Fitting a nanobody to a bacterial DUF427 protein

The surface this nanobody covers on its target, a bacterial DUF427 domain-containing protein, runs from a short helix across several strands and their neighbouring loops. It mixes aromatic and aliphatic side chains with a few charged ones.

Target sequence: MEKPVPRSTPRTPESVWDYPRPPVMREDDRDVRVECAGQVVAETRRALRVLETSHPPVFYIPPRDVRTELLFPAVAGRTWCEWKGSARYWDVIVGHDVRPRAAWSYPRPEPGYAPLAGFFAFYPSRMDRCTVDGEEVTAQEGDFYGGWITAEVRGPFKGAPGTQLW

Starting nanobody: QVQLVETGGGSVQAGDSLTLSCAASERISSFLYMGWYRQVPGKEREPVAALLMSGPYTNYADSVEGRFTISRDNAKNTMYLRMSSLKPEDTAVYYCAAKAPGRSVWDLDYWGQGTQVTVSS

All structures and outcomes here come from a computer model's assessment of the interface, with nothing measured. Residues are numbered sequentially along each chain, without an antibody numbering scheme. Every mutation is in the nanobody, and each variant is compared with the parent sequence, the best design up to that point.

Problem: What happens with Tyr33→Pro in CDR1, Leu51→Ile in CDR2 and Trp106→Phe in CDR3?

Solution: The variant ranks far worse, and the model cannot place it reliably. In the parent, Tyr33 rests on target Phe72 and Pro73, Leu51 grazes Phe72, and Trp106 covers target Trp90, Pro107, Gly118 and Phe120. Proline removes an aromatic ring and constrains the backbone, but this variant alone cannot assign blame.

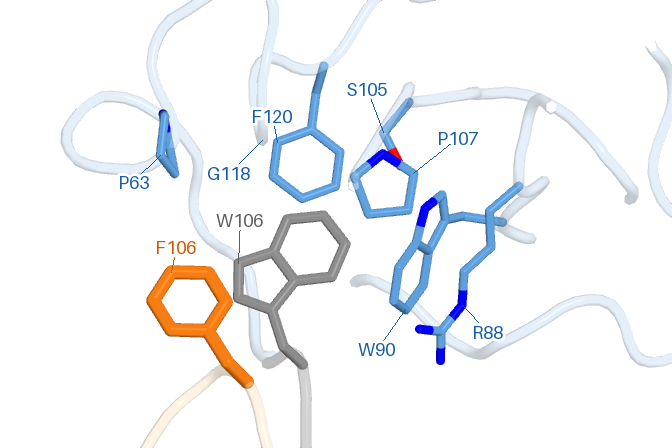
Trp106→Phe overlaid on the parent's pose near target Trp90, Pro107 and Phe120, with the old side chain gray, the new one orange and target residues blue. Only one of the repeated predictions is pictured each time, with dashes for its possible hydrogen bonds; the text counts only contacts that most of the models share.

Problem: How does the nanobody fare with Tyr33→Val, Leu52→Lys and Trp106→Gln?

Solution: Predicted affinity is much lower, with no dependable pose. Leu52, in CDR2, normally lies against target Phe72 and Ile93, an oily setting for a charged lysine. Two aromatic rings disappear as well, so all three mutations may contribute.

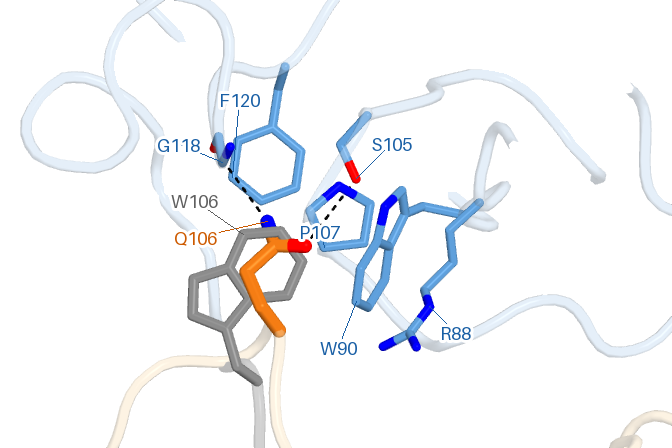
Trp106→Gln with target Trp90, Pro107 and Phe120.

Problem: What about Leu52→Phe together with Trp106→Gly?

Solution: This pair also ranks far lower and yields no trustworthy complex. Glycine has no side chain to cover the patch around target Trp90, while phenylalanine may be too bulky for the space beside target Ile93.

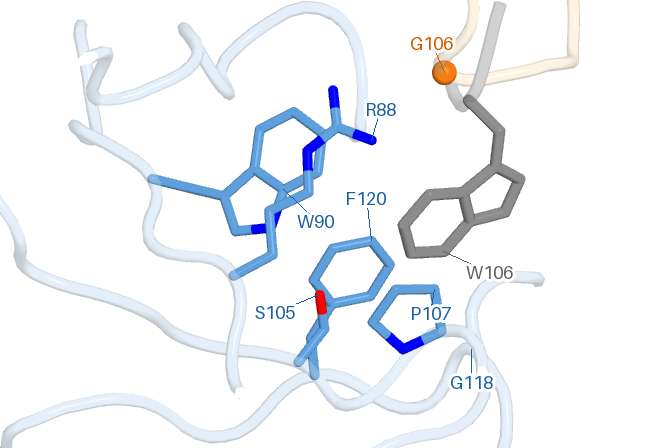
Trp106→Gly overlaid on the parent's pose, near target Trp90 and Phe120.

Problem: What follows from Ala50→Phe and Asn59→Gln in CDR2, plus Trp106→Tyr?

Solution: The modelled interaction gets weaker, although contacts spread. Phe50 reaches beyond target Phe72 to Pro73 and Val75. Gln59 keeps the asparagine's hydrogen bonds to target Asp91 and the backbone of Pro73 and Val75, and Tyr106 adds hydrogen bonds to target Ser105 and the Gly118 backbone. These contacts do not explain the decline.

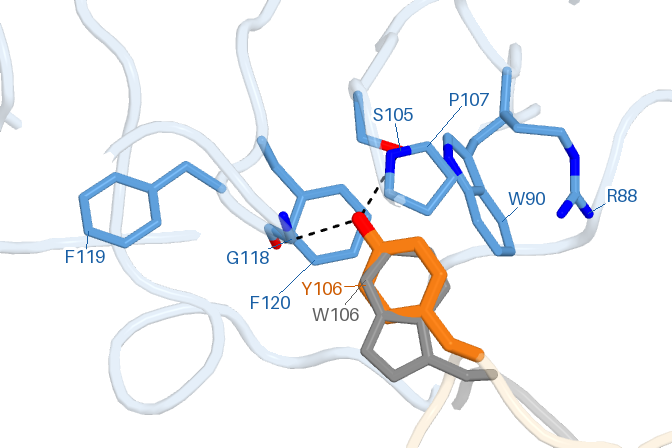
Trp106→Tyr with target Trp90, Ser105 and Gly118.

Problem: What do Leu51→Ile and Trp106→Phe do by themselves?

Solution: They are expected to enhance affinity, and this variant becomes the parent sequence. Ile51 only brushes target Phe72, as leucine did. Phe106 keeps the tryptophan's packing partners, adds target Ser105 and makes a backbone hydrogen bond to target Arg88. The smaller ring may fit better, though the credit belongs to the pair. The first variant differed only by Tyr33→Pro, which marks proline as the damaging change there.

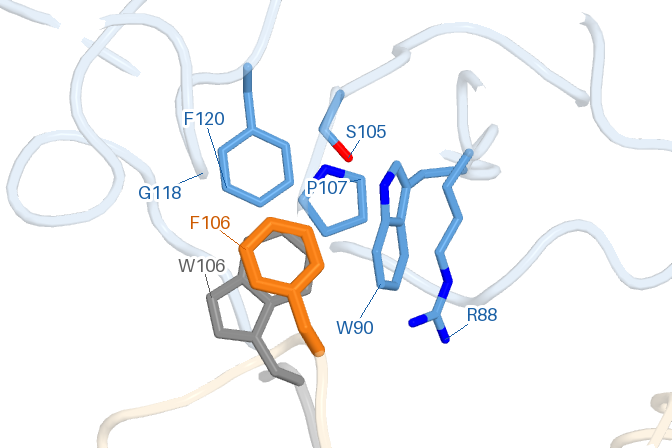
Trp106→Phe with target Arg88, Trp90, Ser105 and Phe120.

Problem: How does CDR2 respond to Leu52→Tyr and Tyr57→Phe?

Solution: The design ranks much worse and has no convincing pose. Tyr57 lies against target Phe72, Asp91, Ile93 and Val98 and hydrogen-bonds to Asp91. Phenylalanine lacks the hydroxyl for that bond, and a large ring at position 52 could crowd the same area.

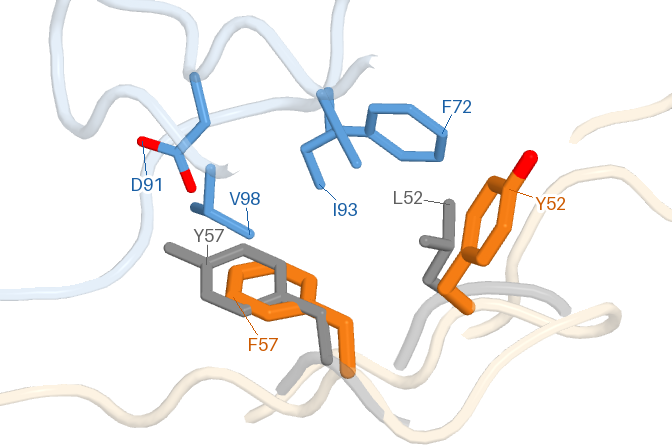
Tyr57→Phe and Leu52→Tyr with target Phe72, Asp91, Ile93 and Val98.

Problem: Where do Ile51→Leu and Leu52→Thr leave the design?

Solution: Predicted affinity is lower. Position 51 remains marginal to the interface, while Thr52 keeps target Phe72 but loses Ile93. The shorter, more polar side chain probably covers this hydrophobic spot less well, although the reversion at 51 may also matter.

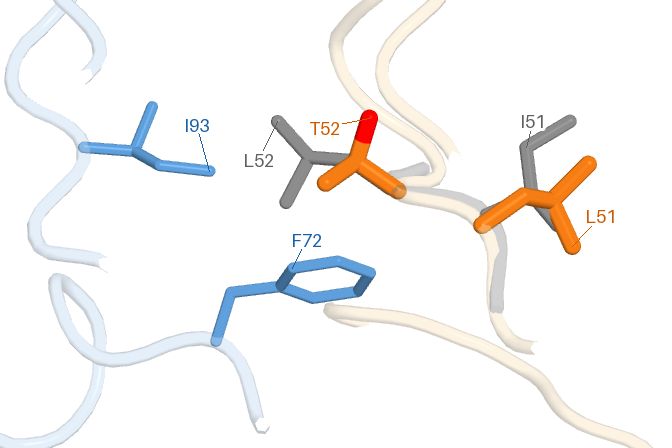
Leu52→Thr and Ile51→Leu with target Phe72 and Ile93.

Problem: What is the effect of Tyr33→Leu, Leu52→Val and Phe106→Val?

Solution: The variant ranks far below the parent, and the model finds no reliable arrangement. All three positions stay hydrophobic but shrink. Together they probably leave too little surface against target Phe72 and Trp90.

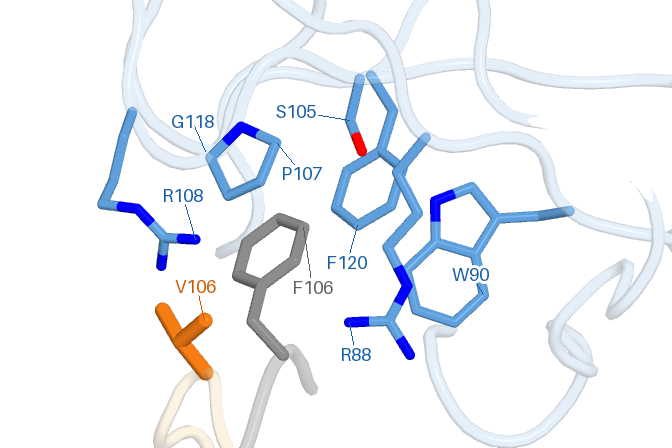
Phe106→Val overlaid on the parent's pose, near target Trp90, Pro107 and Phe120.

Problem: What comes of Tyr33→Phe, Tyr57→Val and, in CDR3, Arg103→Ser?

Solution: The modelled interaction gets stronger, and all three are carried forward. Phe33 packs against target Phe72 and Pro73 just as tyrosine did. Val57 keeps only Phe72, giving up the hydrogen bond to target Asp91, and position 103 has no stable contact before or after.

Elsewhere, nanobody Glu44 gains a salt bridge to target Arg108, Asn59 picks up target Ala74, and Phe106 loses its bond to target Arg88. The binder may have settled a little differently, but no single mutation can be credited.

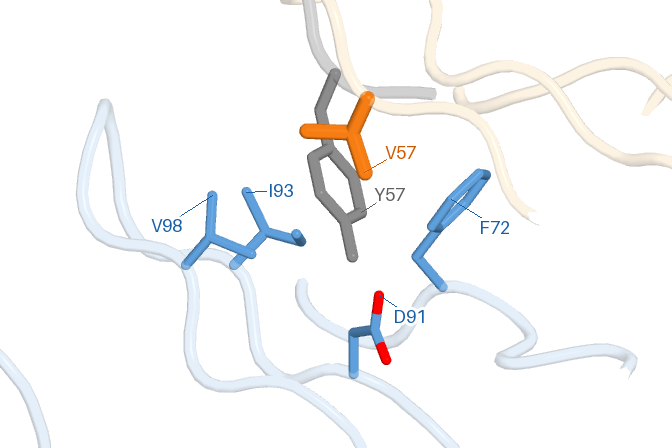
Tyr57→Val with target Phe72, Asp91, Ile93 and Val98.

Problem: How do Ser103→Thr and Val105→Phe play out in CDR3?

Solution: This variant ranks lower. Thr103, like serine, makes no lasting contact. Val105 nestles against target Thr68, Trp90 and Phe120, whereas Phe105 only skims Thr68, suggesting that the ring fits this space poorly.

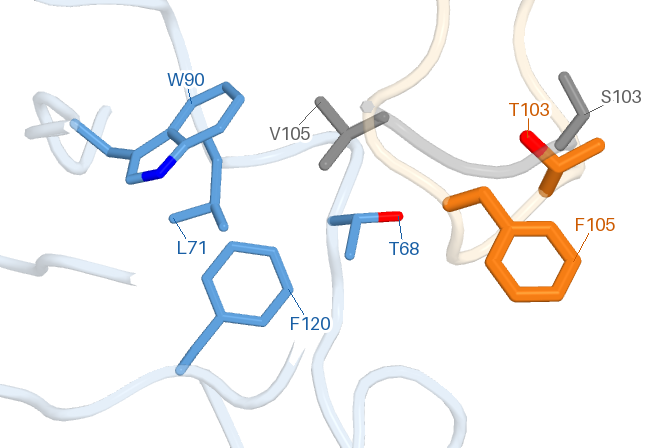
Val105→Phe and Ser103→Thr with target Thr68, Leu71, Trp90 and Phe120.

Problem: What if Ile51→Leu and Phe106→Trp restore two starting residues?

Solution: The pair is expected to reduce affinity sharply, and no credible pose emerges. Phe106 had covered the patch from target Trp90 to Phe120. The direction agrees with the earlier gain from the opposite mutations, but the contacts do not explain the size, since the starting design docked with both residues.

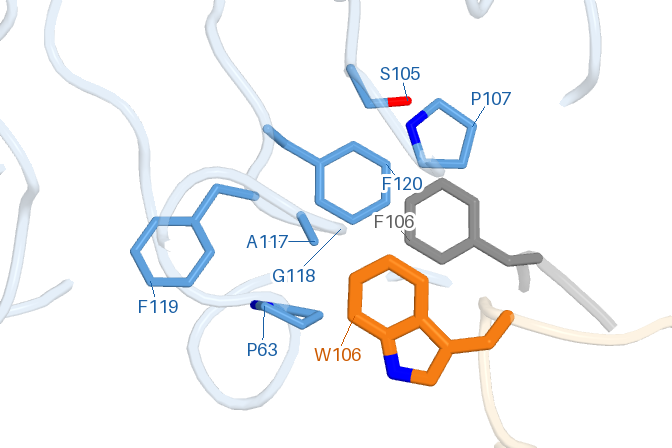
Phe106→Trp overlaid on the parent's pose, near target Ser105, Pro107 and Phe120.

Problem: What results from Leu32→Tyr in CDR1 with Leu52→Pro and Asn59→Ser?

Solution: Predicted affinity falls steeply, leaving the pose uncertain. In the parent, Leu32 touches target Glu69, and Asn59 hydrogen-bonds to target Asp91 and the Pro73 backbone. Serine may be too short to bridge those partners, and proline could distort CDR2.

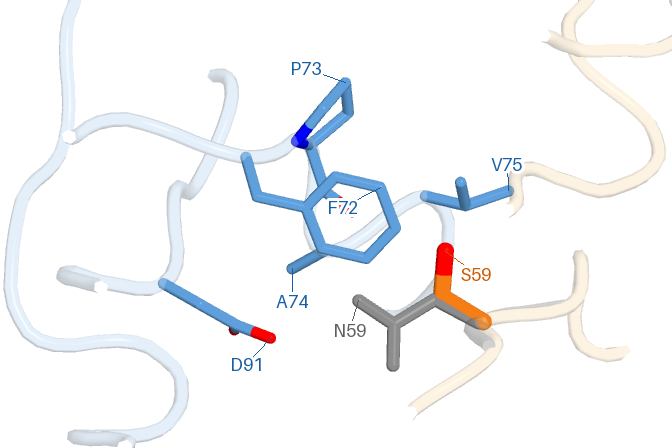
Asn59→Ser overlaid on the parent's pose, near target Pro73, Val75 and Asp91.

Problem: How do Val57→Phe and Asn59→Leu compare with the parent?

Solution: They rank far worse, without a well-defined complex. Leucine is close to asparagine in size, but its side chain cannot hydrogen-bond to target Asp91 or Pro73. Phenylalanine also adds bulk where valine met target Phe72, so the cause is not isolated.

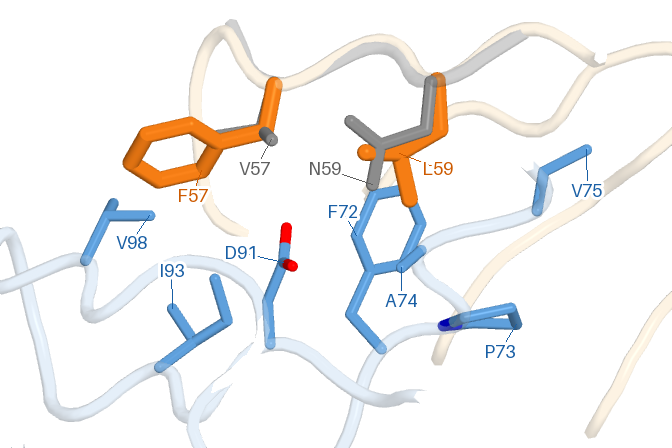
Asn59→Leu and Val57→Phe overlaid on the parent's pose, near target Phe72, Pro73 and Asp91.

Problem: And Asn59→His alongside Ser103→Thr?

Solution: The modelled interaction is much weaker, with no reliable placement. Thr103 appeared earlier in a variant that still docked, so suspicion falls on His59. Its ring can form hydrogen bonds, but perhaps not in the geometry that target Pro73 and Asp91 require.

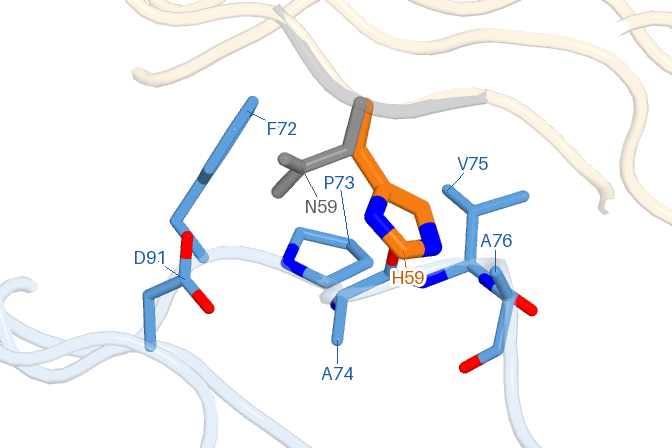
Asn59→His overlaid on the parent's pose, near target Pro73, Val75 and Asp91.

Problem: What happens when Leu52→Met accompanies Val105→Phe?

Solution: The variant ranks far lower, though it still has a pose. Met52 keeps leucine's partners, target Phe72 and Ile93. Phe105 touches target Thr68 and Phe120 but loses Trp90, and nanobody Glu44 loses its salt bridge. Both Phe105 variants lose Trp90, which points to a poor fit without clearing methionine.

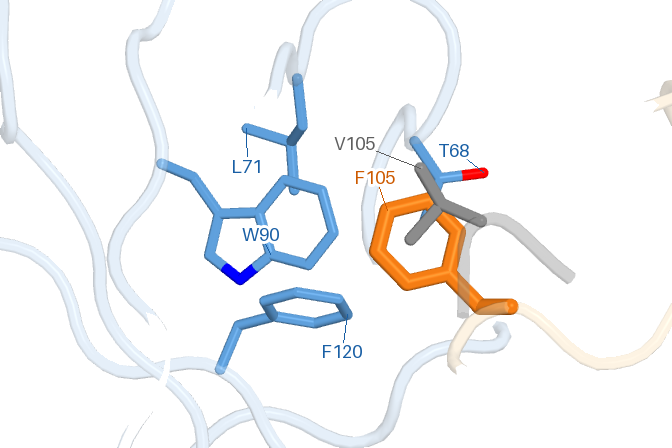
Val105→Phe with target Thr68, Leu71, Trp90 and Phe120.

Problem: How are Phe33→Lys and Ile51→Arg received?

Solution: Predicted affinity drops a long way, and the model settles on no clear pose. Lysine replaces the ring lying on target Phe72 and Pro73 with a flexible, charged chain. Ile51 hardly meets the target, so arginine there might instead disturb the nanobody's own packing.

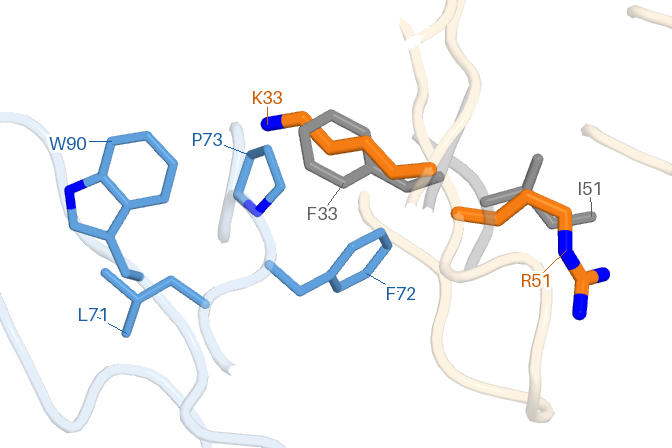
Phe33→Lys and Ile51→Arg overlaid on the parent's pose, near target Phe72 and Pro73.

Problem: What do Leu32→His and Val105→Ile bring?

Solution: The variant ranks higher and becomes the parent sequence. His32 still packs against target Glu69 and adds hydrogen bonds to the backbone of Glu69 and Leu71. Ile105 keeps target Thr68 and Trp90 while exchanging Phe120 for Leu71. Either change could account for the gain, which comes despite losing the salt bridge from nanobody Glu44.

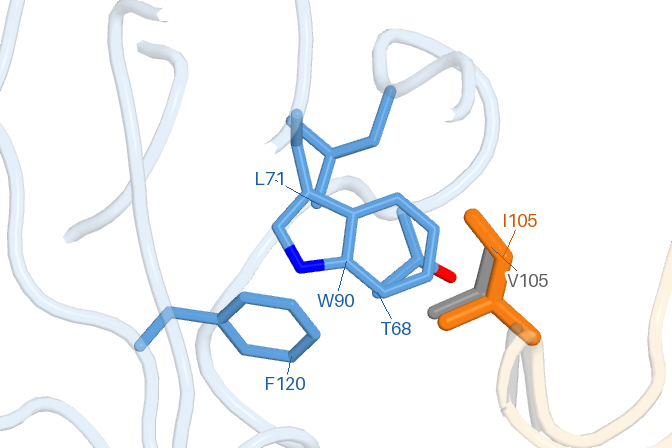
Val105→Ile with target Thr68, Leu71, Trp90 and Phe120.

Problem: What is the outcome of His32→Leu, Val57→Tyr and Ile105→Val?

Solution: These reversions are expected to reduce affinity. Leu32 loses the backbone hydrogen bonds, and Val105 trades target Leu71 back for Phe120. Val57 had been touching target Phe72 and Ile93; tyrosine adds Val98 and Asp91, hydrogen bond included. Nanobody Asn59 regains a bond to the target Val75 backbone but leaves Ala74. Evidently the added contacts do not compensate.

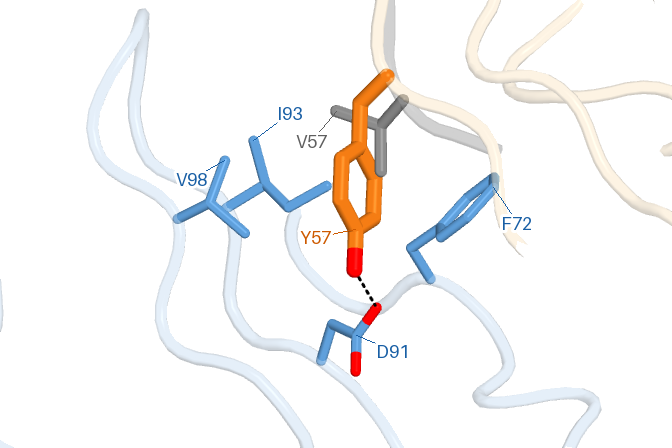
Val57→Tyr with target Phe72, Asp91, Ile93 and Val98.

The best design overall carries Leu32→His, Tyr33→Phe, Leu51→Ile, Tyr57→Val, Arg103→Ser, Val105→Ile and Trp106→Phe. It ranks far better than the start, with a confidently predicted interface.

Final nanobody: QVQLVETGGGSVQAGDSLTLSCAASERISSFHFMGWYRQVPGKEREPVAAILMSGPVTNYADSVEGRFTISRDNAKNTMYLRMSSLKPEDTAVYYCAAKAPGSSIFDLDYWGQGTQVTVSS

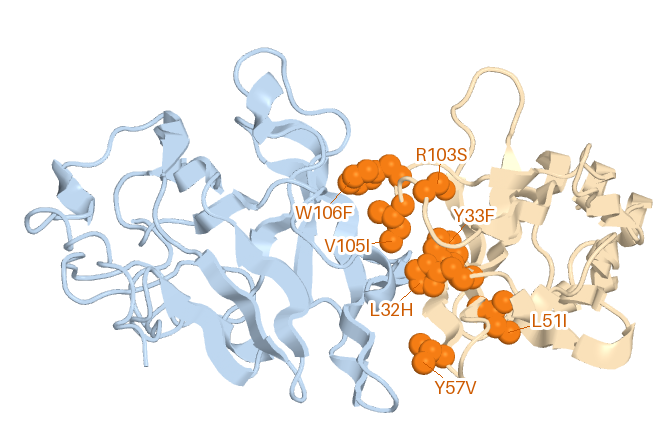
The final complex, with the target pale blue, the nanobody pale orange and side chains that differ from the start as orange spheres.

The predictions favor a binder that covers two hydrophobic patches with well-sized side chains. Around target Phe72, Pro73 and Ile93, that means an aromatic ring at nanobody position 33, leucine at 52, and small residues such as Ala50 and Val57, with framework Pro47 against target Val75. Around target Trp90, they favor a branched aliphatic residue at 105 and phenylalanine at 106, the latter tested alongside Ile51. Polar anchors complete the interface: His32 bonds to the target backbone at Glu69 and Leu71, and Asn59 to target Pro73 and Asp91.

The predictions disfavor proline at 33 most clearly. Since mutations came in groups, the other warnings are less certain: avoid charges near target Phe72, phenylalanine at 105, small residues at 106, and replacements for Leu52 or Asn59. Extra bulk and extra hydrogen bonds do not by themselves raise predicted affinity.